Shaping a nanobody against a bacterial PaaK-like protein

The target is a bacterial phenylacetate-coenzyme A ligase PaaK-like adenylate-forming protein, possibly a single domain of it.

Target sequence: MFYPENVSIGLEQPEISVFITGKFVLEVVEDSRRDRRLAVTVELAPGVTPSDKIARIAGESILTHLLRLNSEFAAYVPPHRQAPEIRLRETGDPDHFPPGAKHRYTRG

Starting nanobody, numbered sequentially along the chain: QVQLVESGGGSVQAGGSLRLSCAASGYTISDATMAWFRQAPGKGDERVAVIFSFLGSTNYADSVKGRFTISQDNAKNTVYLQMNSLKPEDTALYYCASLDWGTYGGGYNNWGQGTQVTVSS

Folding the sequences together gives this model.
């Protein structure tokens, strides 16, 4: 089906959870080859600045858990589309994380 | 510049073993997610193994589980694919790739040219 539980498990891991609030938004996006892939926008914890290191930790944890826990994803998503795009936003980003609501995902 | 150079390919009889190497330059492999892909004639690309360098975990295609092992040596900046119990259907061009999470885009950014593996019956 769809991946919010697997993404949530990936983001709950201690290696990444220290940098983030736990809120995220899922989208299906088109990459430069017109292939559709998952994009995950992650809210950073207060005072944490976006960085490639944090994006790698989040991306590795999410992909590892998608591959391990979701046999449909592992079997049917082509390998070059399996890695999600990671987008990092500061705490309380009004476009993605308005006060009082937790975004789940959207479809593109 | 970032380069990935594969070596260790060749011809081997079924049941044999080969160890492929992928030497990286221009970046540190412990900062990337590294993978081995293969392309057999008339088939699409298959990711046979991935190593998640930060987490230290691995994942394998079902077709190679139990026979192939991906590993890395950070001191040599090199990723390996140990291939045991080789079968004729493992015949393919094998190439390594790095998944660079920089710019937050995902996707494999760097690719080697590949090393041919031919398994004869």
């Amino acid at each position: 089906m769809f991946y919010p539980e697997n993404v949530s498990i990936g983001l709950e891991q201690p290696e990444i959870s220290v940098f983030i609030t736990g809120k995220f938004v899922l989208e299906v996006v088109e990459d430069s080859r017109r292939d559709r892939r998952l994009a995950v926008t992650v809210e950073l914890a207060p005072g944490v600045t976006p960085s490639d290191k944090i994006a790698r930790i989040a991306g590795e944890s999410i992909l590892t858990h998608l591959l391990r826990l979701n046999s449909e994803f592992a079997a049917y998503v082509p390998p070059h589309r399996q890695a999600p795009e990671i987008r990092l936003r500061e705490t309380g980003d009004p476009d993605h994380f308005p006060p009082g609501a937790k975004h789940r995902y959207t479809r593109g | 510049q970032v380069q990935l150079v594969e070596s260790g390919g060749g011809s081997v009889q079924a049941g044999g073993s080969l160890r492929l190497s992928c030497a990286a330059s221009g970046y540190t492999i412990s900062d990337a997610t590294m993978a081995w892909f293969r392309q057999a004639p008339g088939k699409g690309d298959e990711r046979v193994a991935v190593i998640f360098s930060f987490l230290g975990s691995t994942n394998y295609a079902d077709s190679v589980k139990g026979r192939f092992t991906i590993s890395q040596d950070n001191a040599k900046n090199t990723v390996y694919l140990q291939m045991n119990s080789l079968k004729p259907e493992d015949t393919a061009l094998y190439y390594c790739a790095s998944l660079d999470w920089g710019t937050y885009g995902g996707g494999y950014n760097n690719w080697g040219q590949g090393t041919q593996v031919t398994v004869s019956s």

All structures and binding outcomes here are computed predictions, and none has been measured.

The first variant changes binder leucine 55 to isoleucine and glycine 105 to arginine. Leu55, in CDR2, rests against target Glu15, Glu60 and Ser61, while Gly105, in CDR3, grazes target Arg37 and Glu85. With these substitutions, predicted binding stays about level. Ile55 trades target Glu15 for Thr64, and Arg105 finds no firm partner. The starting design remains the parent, the best design so far.

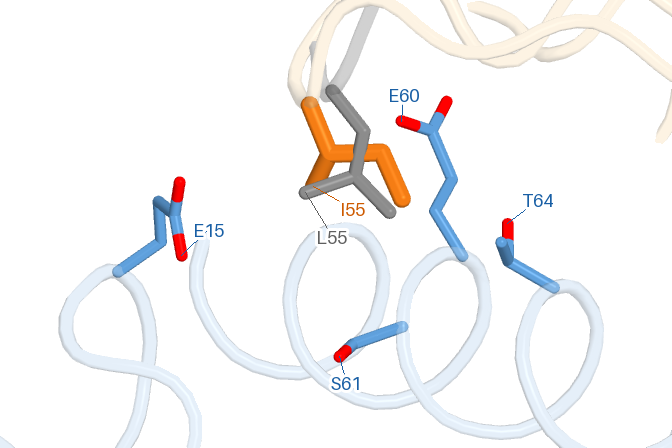
Leucine 55 to isoleucine beside target Glu15, Glu60, Ser61 and Thr64, with the old side chain gray, the new one orange and target residues blue. Here and below, any dashes link polar atoms that lie close in one sampled model; the text goes by what most predictions agree on, which may be fewer bonds.

Next come phenylalanine 54 to alanine and threonine 103 to tyrosine. Phe54 lies against target Glu15, Arg56 and Ile57, and Thr103 only brushes target Asp52. After both changes, the binder is expected to gain affinity. Ala54 keeps all but the Glu15 contact. Tyr103 settles against target Pro50, Ser51, Asp52 and Leu88 and forms backbone hydrogen bonds with target Ile86 and Leu88. That added contact may explain the gain, though neither substitution is tested alone. This variant becomes the parent.

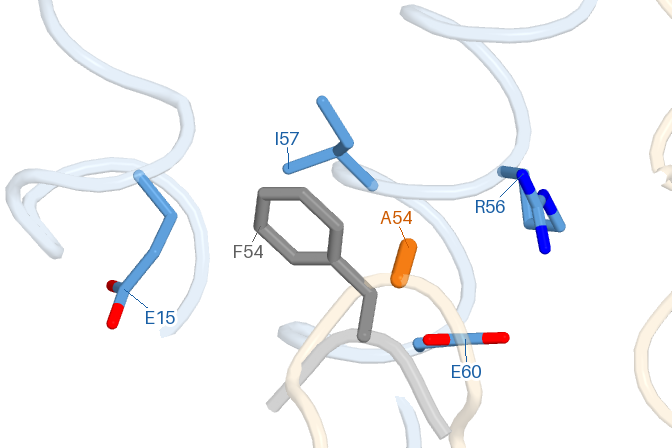
Phenylalanine 54 to alanine near target Glu15, Arg56, Ile57 and Glu60.

Now take phenylalanine 52 to asparagine and tyrosine 103 to phenylalanine. Phe52 sits on target Glu60 and Leu63, and Tyr103 holds the contacts just described. The variant is predicted to bind far less well than the parent, and no reliable pose emerges. Asparagine probably covers this nonpolar patch poorly, although losing the tyrosine hydroxyl could also matter.

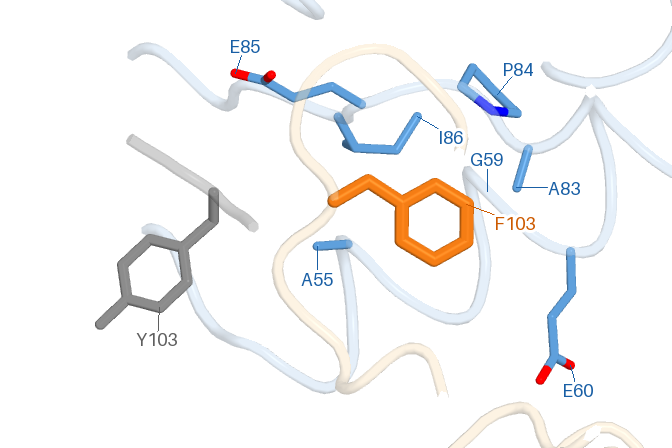
Tyrosine 103 to phenylalanine, overlaid on the parent's pose near target Ala83, Pro84, Glu85 and Ile86.

Another variant combines threonine 33 to arginine with phenylalanine 52 to tyrosine. Both original residues touch target Glu60, Thr33 through a hydrogen bond. By the prediction, this is a large loss for binding. The complex cannot be modelled with confidence. Arginine complements glutamate in charge, but may be too long for a site that threonine already reaches.

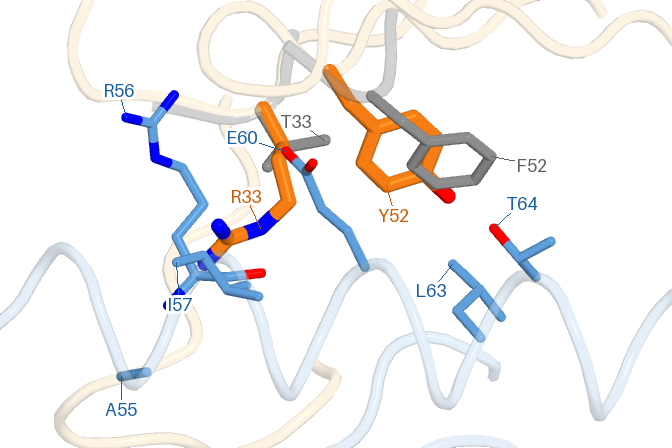
Threonine 33 to arginine and phenylalanine 52 to tyrosine, overlaid on the parent's pose near target Arg56, Glu60 and Leu63.

Leucine 55 to isoleucine returns, now with alanine 32 to valine. Leu55 contacts target Glu15 and Glu60, while Ala32, in CDR1, scarcely reaches target Arg56. With this pair, the modelled hold on the target tightens. Ile55 adds target Ser61 and Thr64, the Val32 backbone hydrogen bonds to target Arg56, and binder Phe52 and Asn59 both meet target Leu67. Since Ile55 brought no gain in its earlier pairing, the benefit may depend on Val32 or on the changed parent. Both substitutions are carried forward.

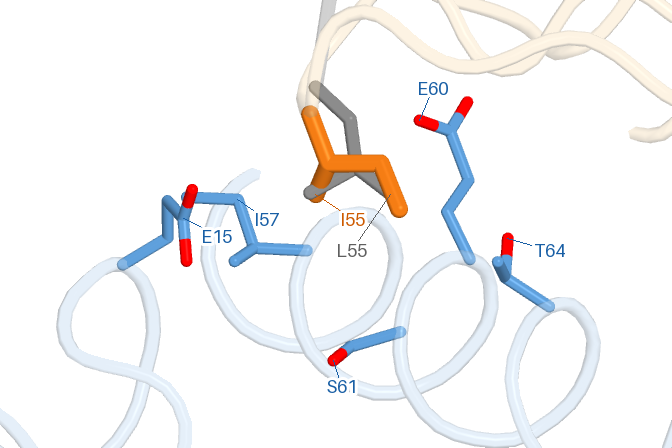
Leucine 55 to isoleucine among target Glu15, Glu60, Ser61 and Thr64.

Consider alanine 54 to tryptophan with asparagine 59 to leucine. Ala54 touches target Arg56 and bonds through its backbone to target Glu60, and Asn59 leans on target Leu67. With these in place, predicted binding falls steeply, leaving no dependable pose. Phenylalanine once fitted at position 54, so bulk alone is an incomplete explanation, and Leu59 may share the blame.

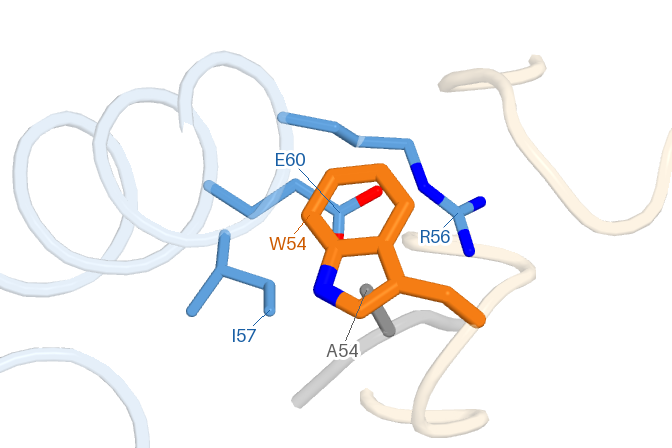
Alanine 54 to tryptophan, overlaid on the parent's pose near target Arg56, Ile57 and Glu60.

The next pair is phenylalanine 52 to valine and isoleucine 55 to glutamate. Phe52 now spans target Glu60, Leu63, Thr64 and Leu67, and Ile55 lies against target Glu15 and Glu60. After these substitutions, the binder is expected to lose much of its affinity. Its placement is uncertain, but valine would cover less of the helix, and glutamate would bring negative charge between acidic neighbours.

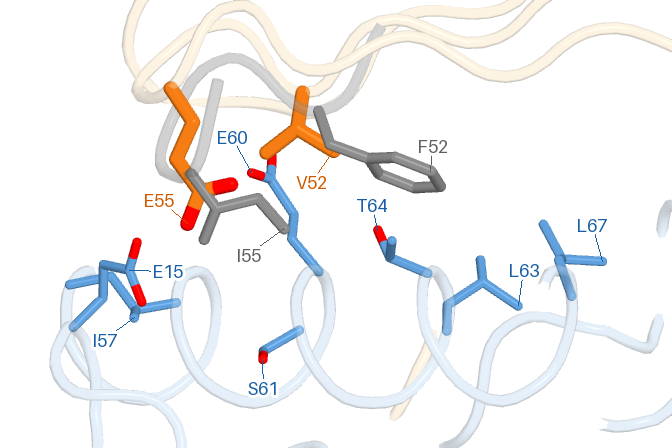
Phenylalanine 52 to valine and isoleucine 55 to glutamate, overlaid on the parent's pose near target Glu15, Glu60, Leu63 and Leu67.

Serine 30 to glycine accompanies another try of phenylalanine 52 to tyrosine. The Ser30 backbone bonds to target Arg56, and Phe52 covers the helix out to target Leu67. This binder falls far short of the parent in predicted binding. Gly30 keeps the bond, but Tyr52 and binder Asn59 both lose target Leu67. The hydroxyl may be unwelcome beside that leucine, or glycine may loosen CDR1.

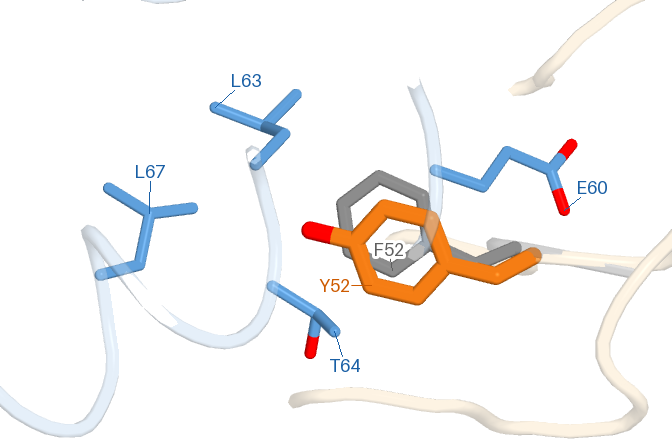
Phenylalanine 52 to tyrosine against target Glu60, Leu63, Thr64 and Leu67.

Now serine 30 to phenylalanine is paired with isoleucine 55 to histidine. Ser30 bonds to target Arg56, and Ile55 fits against target Glu15, Glu60, Ser61 and Thr64. In the model, the pair is a heavy loss for binding. Phe30 retains the backbone bond. His55 hydrogen bonds to target Glu15 but no longer packs against Glu60 or Ser61, suggesting that a new polar bond may not repay a lost close fit.

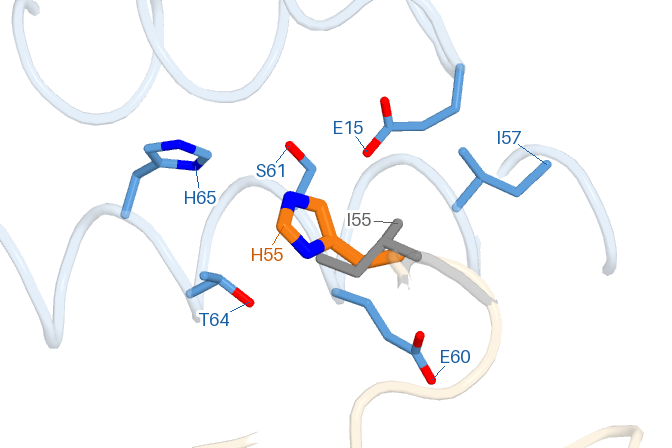
Isoleucine 55 to histidine near target Glu15, Glu60, Ser61 and Thr64.

Next are alanine 54 to threonine and glycine 102 to tyrosine. Ala54 touches target Arg56, and Gly102 lies at the fringe of target Asp52. With both, the predicted hold is essentially unchanged. Tyr102 reaches target Asp52, Ala55 and Leu88. Thr54 and the binder's Asp31 gain hydrogen bonds to target Arg56, while binder Ser30, Val32 and Ser53 lose theirs. Gains and losses appear to cancel, and the parent stays.

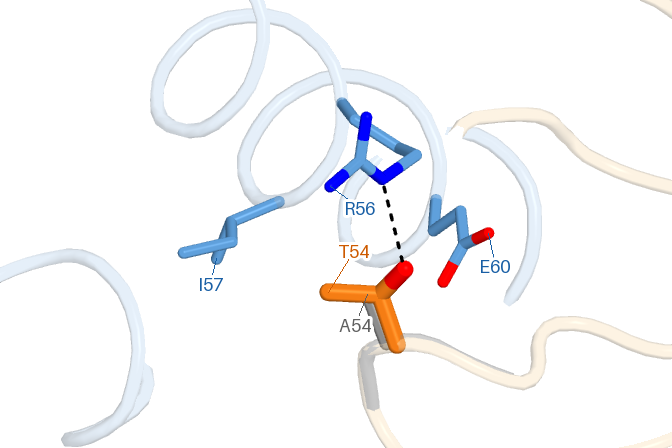
Alanine 54 to threonine beside target Arg56, Ile57 and Glu60.

The following variant makes serine 30 to asparagine and threonine 33 to proline. The original residues hydrogen bond to target Arg56 and Glu60, respectively. With these changes in place, computed binding drops sharply. Asn30 has no lasting contact, and Pro33 merely rests against target Glu60. Proline has neither a hydroxyl nor a backbone NH to donate, which plausibly costs CDR1 an anchor.

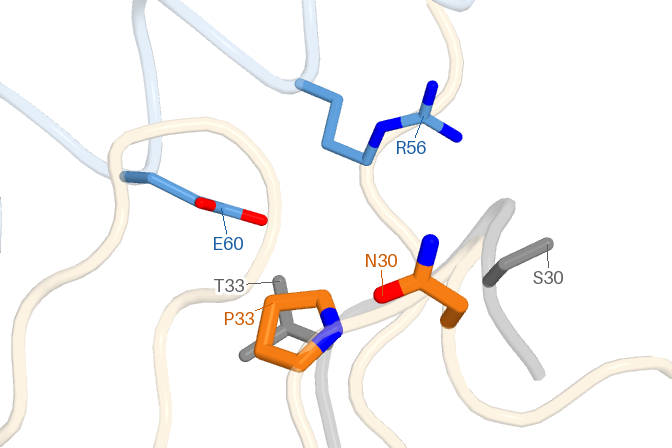
Serine 30 to asparagine and threonine 33 to proline near target Arg56 and Glu60.

Take alanine 54 to tyrosine with glycine 106 to glutamate. Ala54 touches target Arg56, and the Gly106 backbone bonds to target Arg37. After the exchange, expected affinity is below the parent's. Tyr54 adds target Lys53 and Ile57, but binder Ser53 loses its backbone bond to target Glu60. Glu106 hardly meets target Arg37 despite the opposite charge. The lost backbone bonds may outweigh the extra packing.

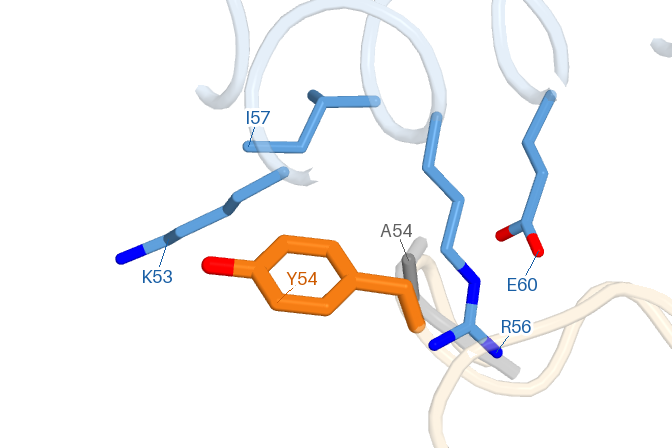
Alanine 54 to tyrosine near target Lys53, Arg56, Ile57 and Glu60.

In CDR1, aspartate 31 to tyrosine joins valine 32 to aspartate. Asp31 only skims target Arg56, whereas the Val32 backbone bonds to it. The resulting binder underperforms the parent in predicted binding. Neither new residue engages target Arg56 firmly, and Asp32 lies near target Glu60, where like charges may repel.

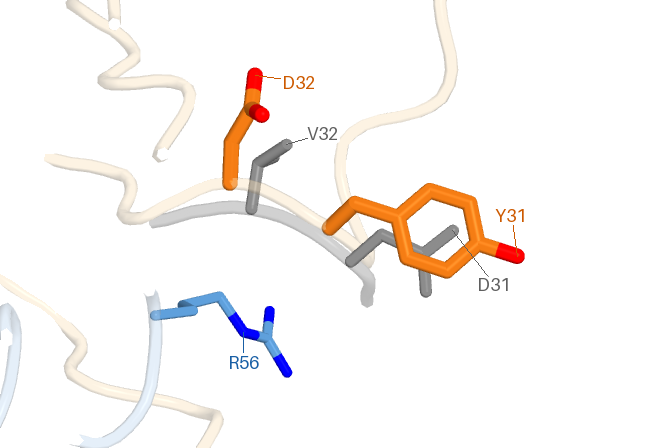
Aspartate 31 to tyrosine and valine 32 to aspartate near target Arg56.

Valine 32 to glutamate comes with glycine 105 to lysine. Val32 bonds to target Arg56, and Gly105 is only loosely near target Arg37 and Glu85. The prediction counts this as a loss for binding. Glu32 keeps the backbone bond and Lys105 finds no stable partner, so the contacts do not explain the decline.

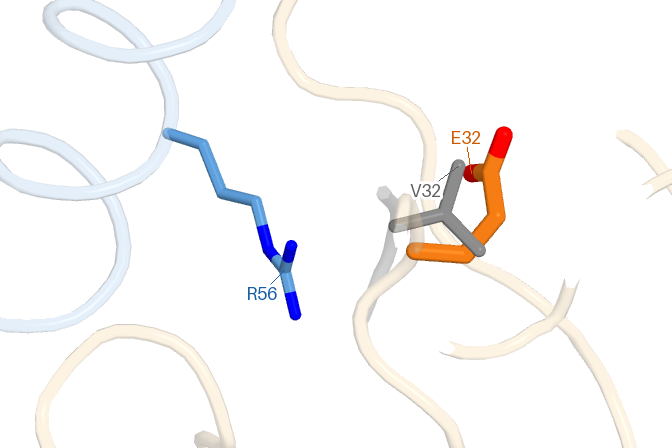
Valine 32 to glutamate beside target Arg56.

Next come serine 30 to leucine and asparagine 59 to lysine, replacing residues that contact target Arg56 and Leu67, respectively. With these, the modelled hold loosens greatly, and no trustworthy pose remains. A charged lysine may suit the leucine surface poorly, but every variant altering Ser30 has also fared badly, so the cause is unresolved.

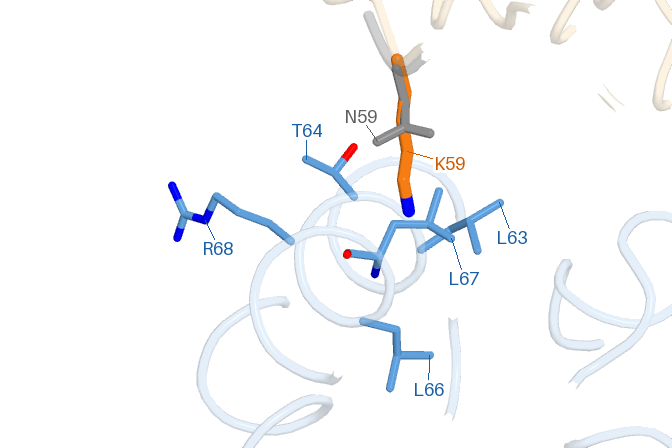
Asparagine 59 to lysine, overlaid on the parent's pose near target Thr64, Leu67 and Arg68.

In CDR3, glycine 106 to proline is paired with glycine 107 to isoleucine. Gly106 bonds through its backbone to target Arg37, which Gly107 only grazes. With both in place, predicted binding rises. Pro106 keeps the bond and nestles against target Arg37, Ala83, Pro84 and Glu85, while Ile107 makes no persistent contact. The proline ring probably adds packing and stiffens a flexible loop. This variant becomes the parent.

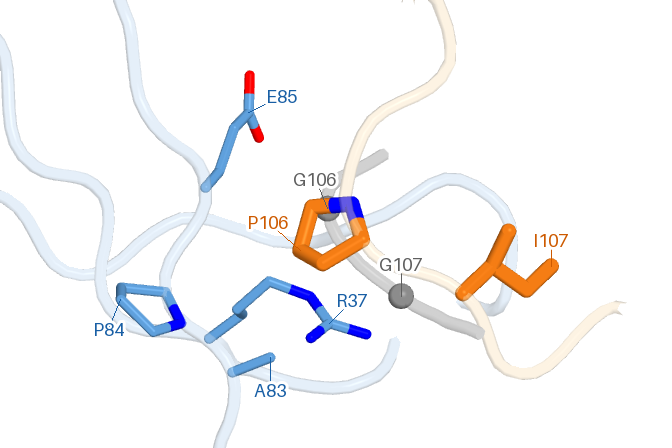
Glycine 106 to proline and glycine 107 to isoleucine near target Arg37, Ala83, Pro84 and Glu85.

Now consider isoleucine 29 to valine and isoleucine 107 to glycine, where neither original residue consistently touches the target. After these substitutions, expected affinity roughly matches the parent's. Binder Trp101 gains target Leu63, and Pro106 loses its bond to target Arg37. Restoring Gly107 at little apparent cost suggests that Pro106 supplied most of the preceding gain. The parent is kept.

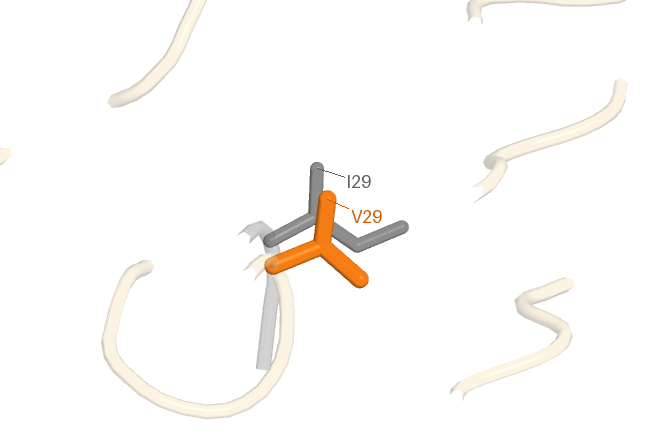
Isoleucine 29 to valine, with no target residue close enough to draw.

Phenylalanine 52 to arginine is combined with serine 53 to tyrosine. Phe52 covers the target helix, and Ser53 hydrogen bonds to target Arg56 and, through its backbone, Glu60. This binder is predicted to do far worse than the parent and has no convincing pose. Arginine would put charge on a largely nonpolar patch, and tyrosine may crowd the serine's site.

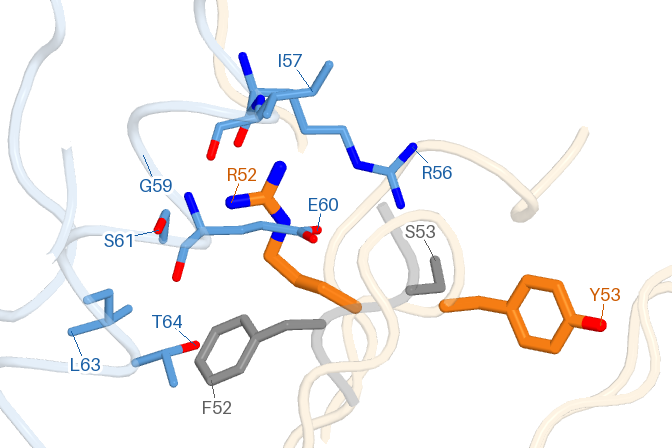
Phenylalanine 52 to arginine and serine 53 to tyrosine, overlaid on the parent's pose near target Arg56, Glu60 and Leu63.

Serine 53 to tryptophan comes with isoleucine 55 to arginine. Both original residues bond through their backbones to target Glu60. By the model's account, this is a severe loss for binding, again without a reliable pose. Although arginine could complement the nearby glutamates, the larger side chains probably keep CDR2 from approaching the helix.

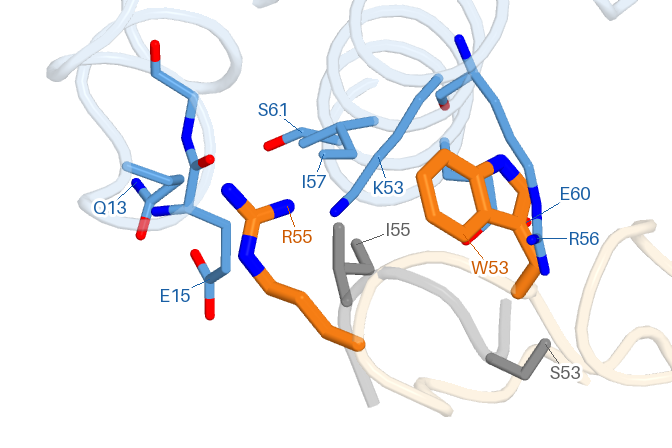
Serine 53 to tryptophan and isoleucine 55 to arginine, overlaid on the parent's pose near target Glu15, Arg56 and Glu60.

The best design overall carries Val32, Ala54, Ile55, Tyr103, Pro106 and Ile107. It is predicted to bind far better than the starting nanobody, with a confidently modelled interface, although Tyr103's earlier contacts are not evident there.

Final sequence: QVQLVESGGGSVQAGGSLRLSCAASGYTISDVTMAWFRQAPGKGDERVAVIFSAIGSTNYADSVKGRFTISQDNAKNTVYLQMNSLKPEDTALYYCASLDWGYYGPIYNNWGQGTQVTVSS

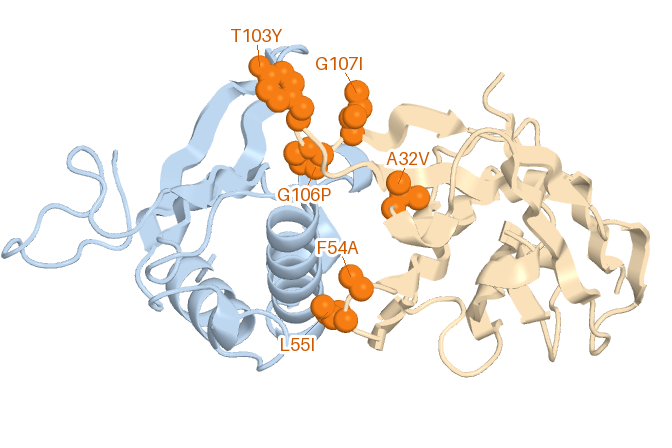
The whole final complex, with the target pale blue, the binder pale orange and side chains differing from the start as orange spheres.

The predictions favor a binder that holds target Arg56 and Glu60 with backbone hydrogen bonds and compact side chains: Ser30, Val32, Thr33, Ser53 and alanine or perhaps threonine at 54. They favor nonpolar cover along the same helix, with Phe52 over target Leu63, Thr64 and Leu67, Ile55 beside target Ser61, and Asn59 retained at target Leu67. In CDR3, Trp101 bridges the helix and target Pro84, while Pro106 fits between target Arg37 and residues 83 to 85. Framework Arg47 adds a hydrogen bond to target Gln82.

Because substitutions come in pairs, the cautions are inferences. The predictions disfavor replacing binder Phe52 or Ser30, enlarging Ser53, placing acids at 32 and putting charge at 55. Adding an opposite charge near a charged target residue never improves predicted binding in these variants, whereas close packing with preserved backbone bonds accompanies the gains.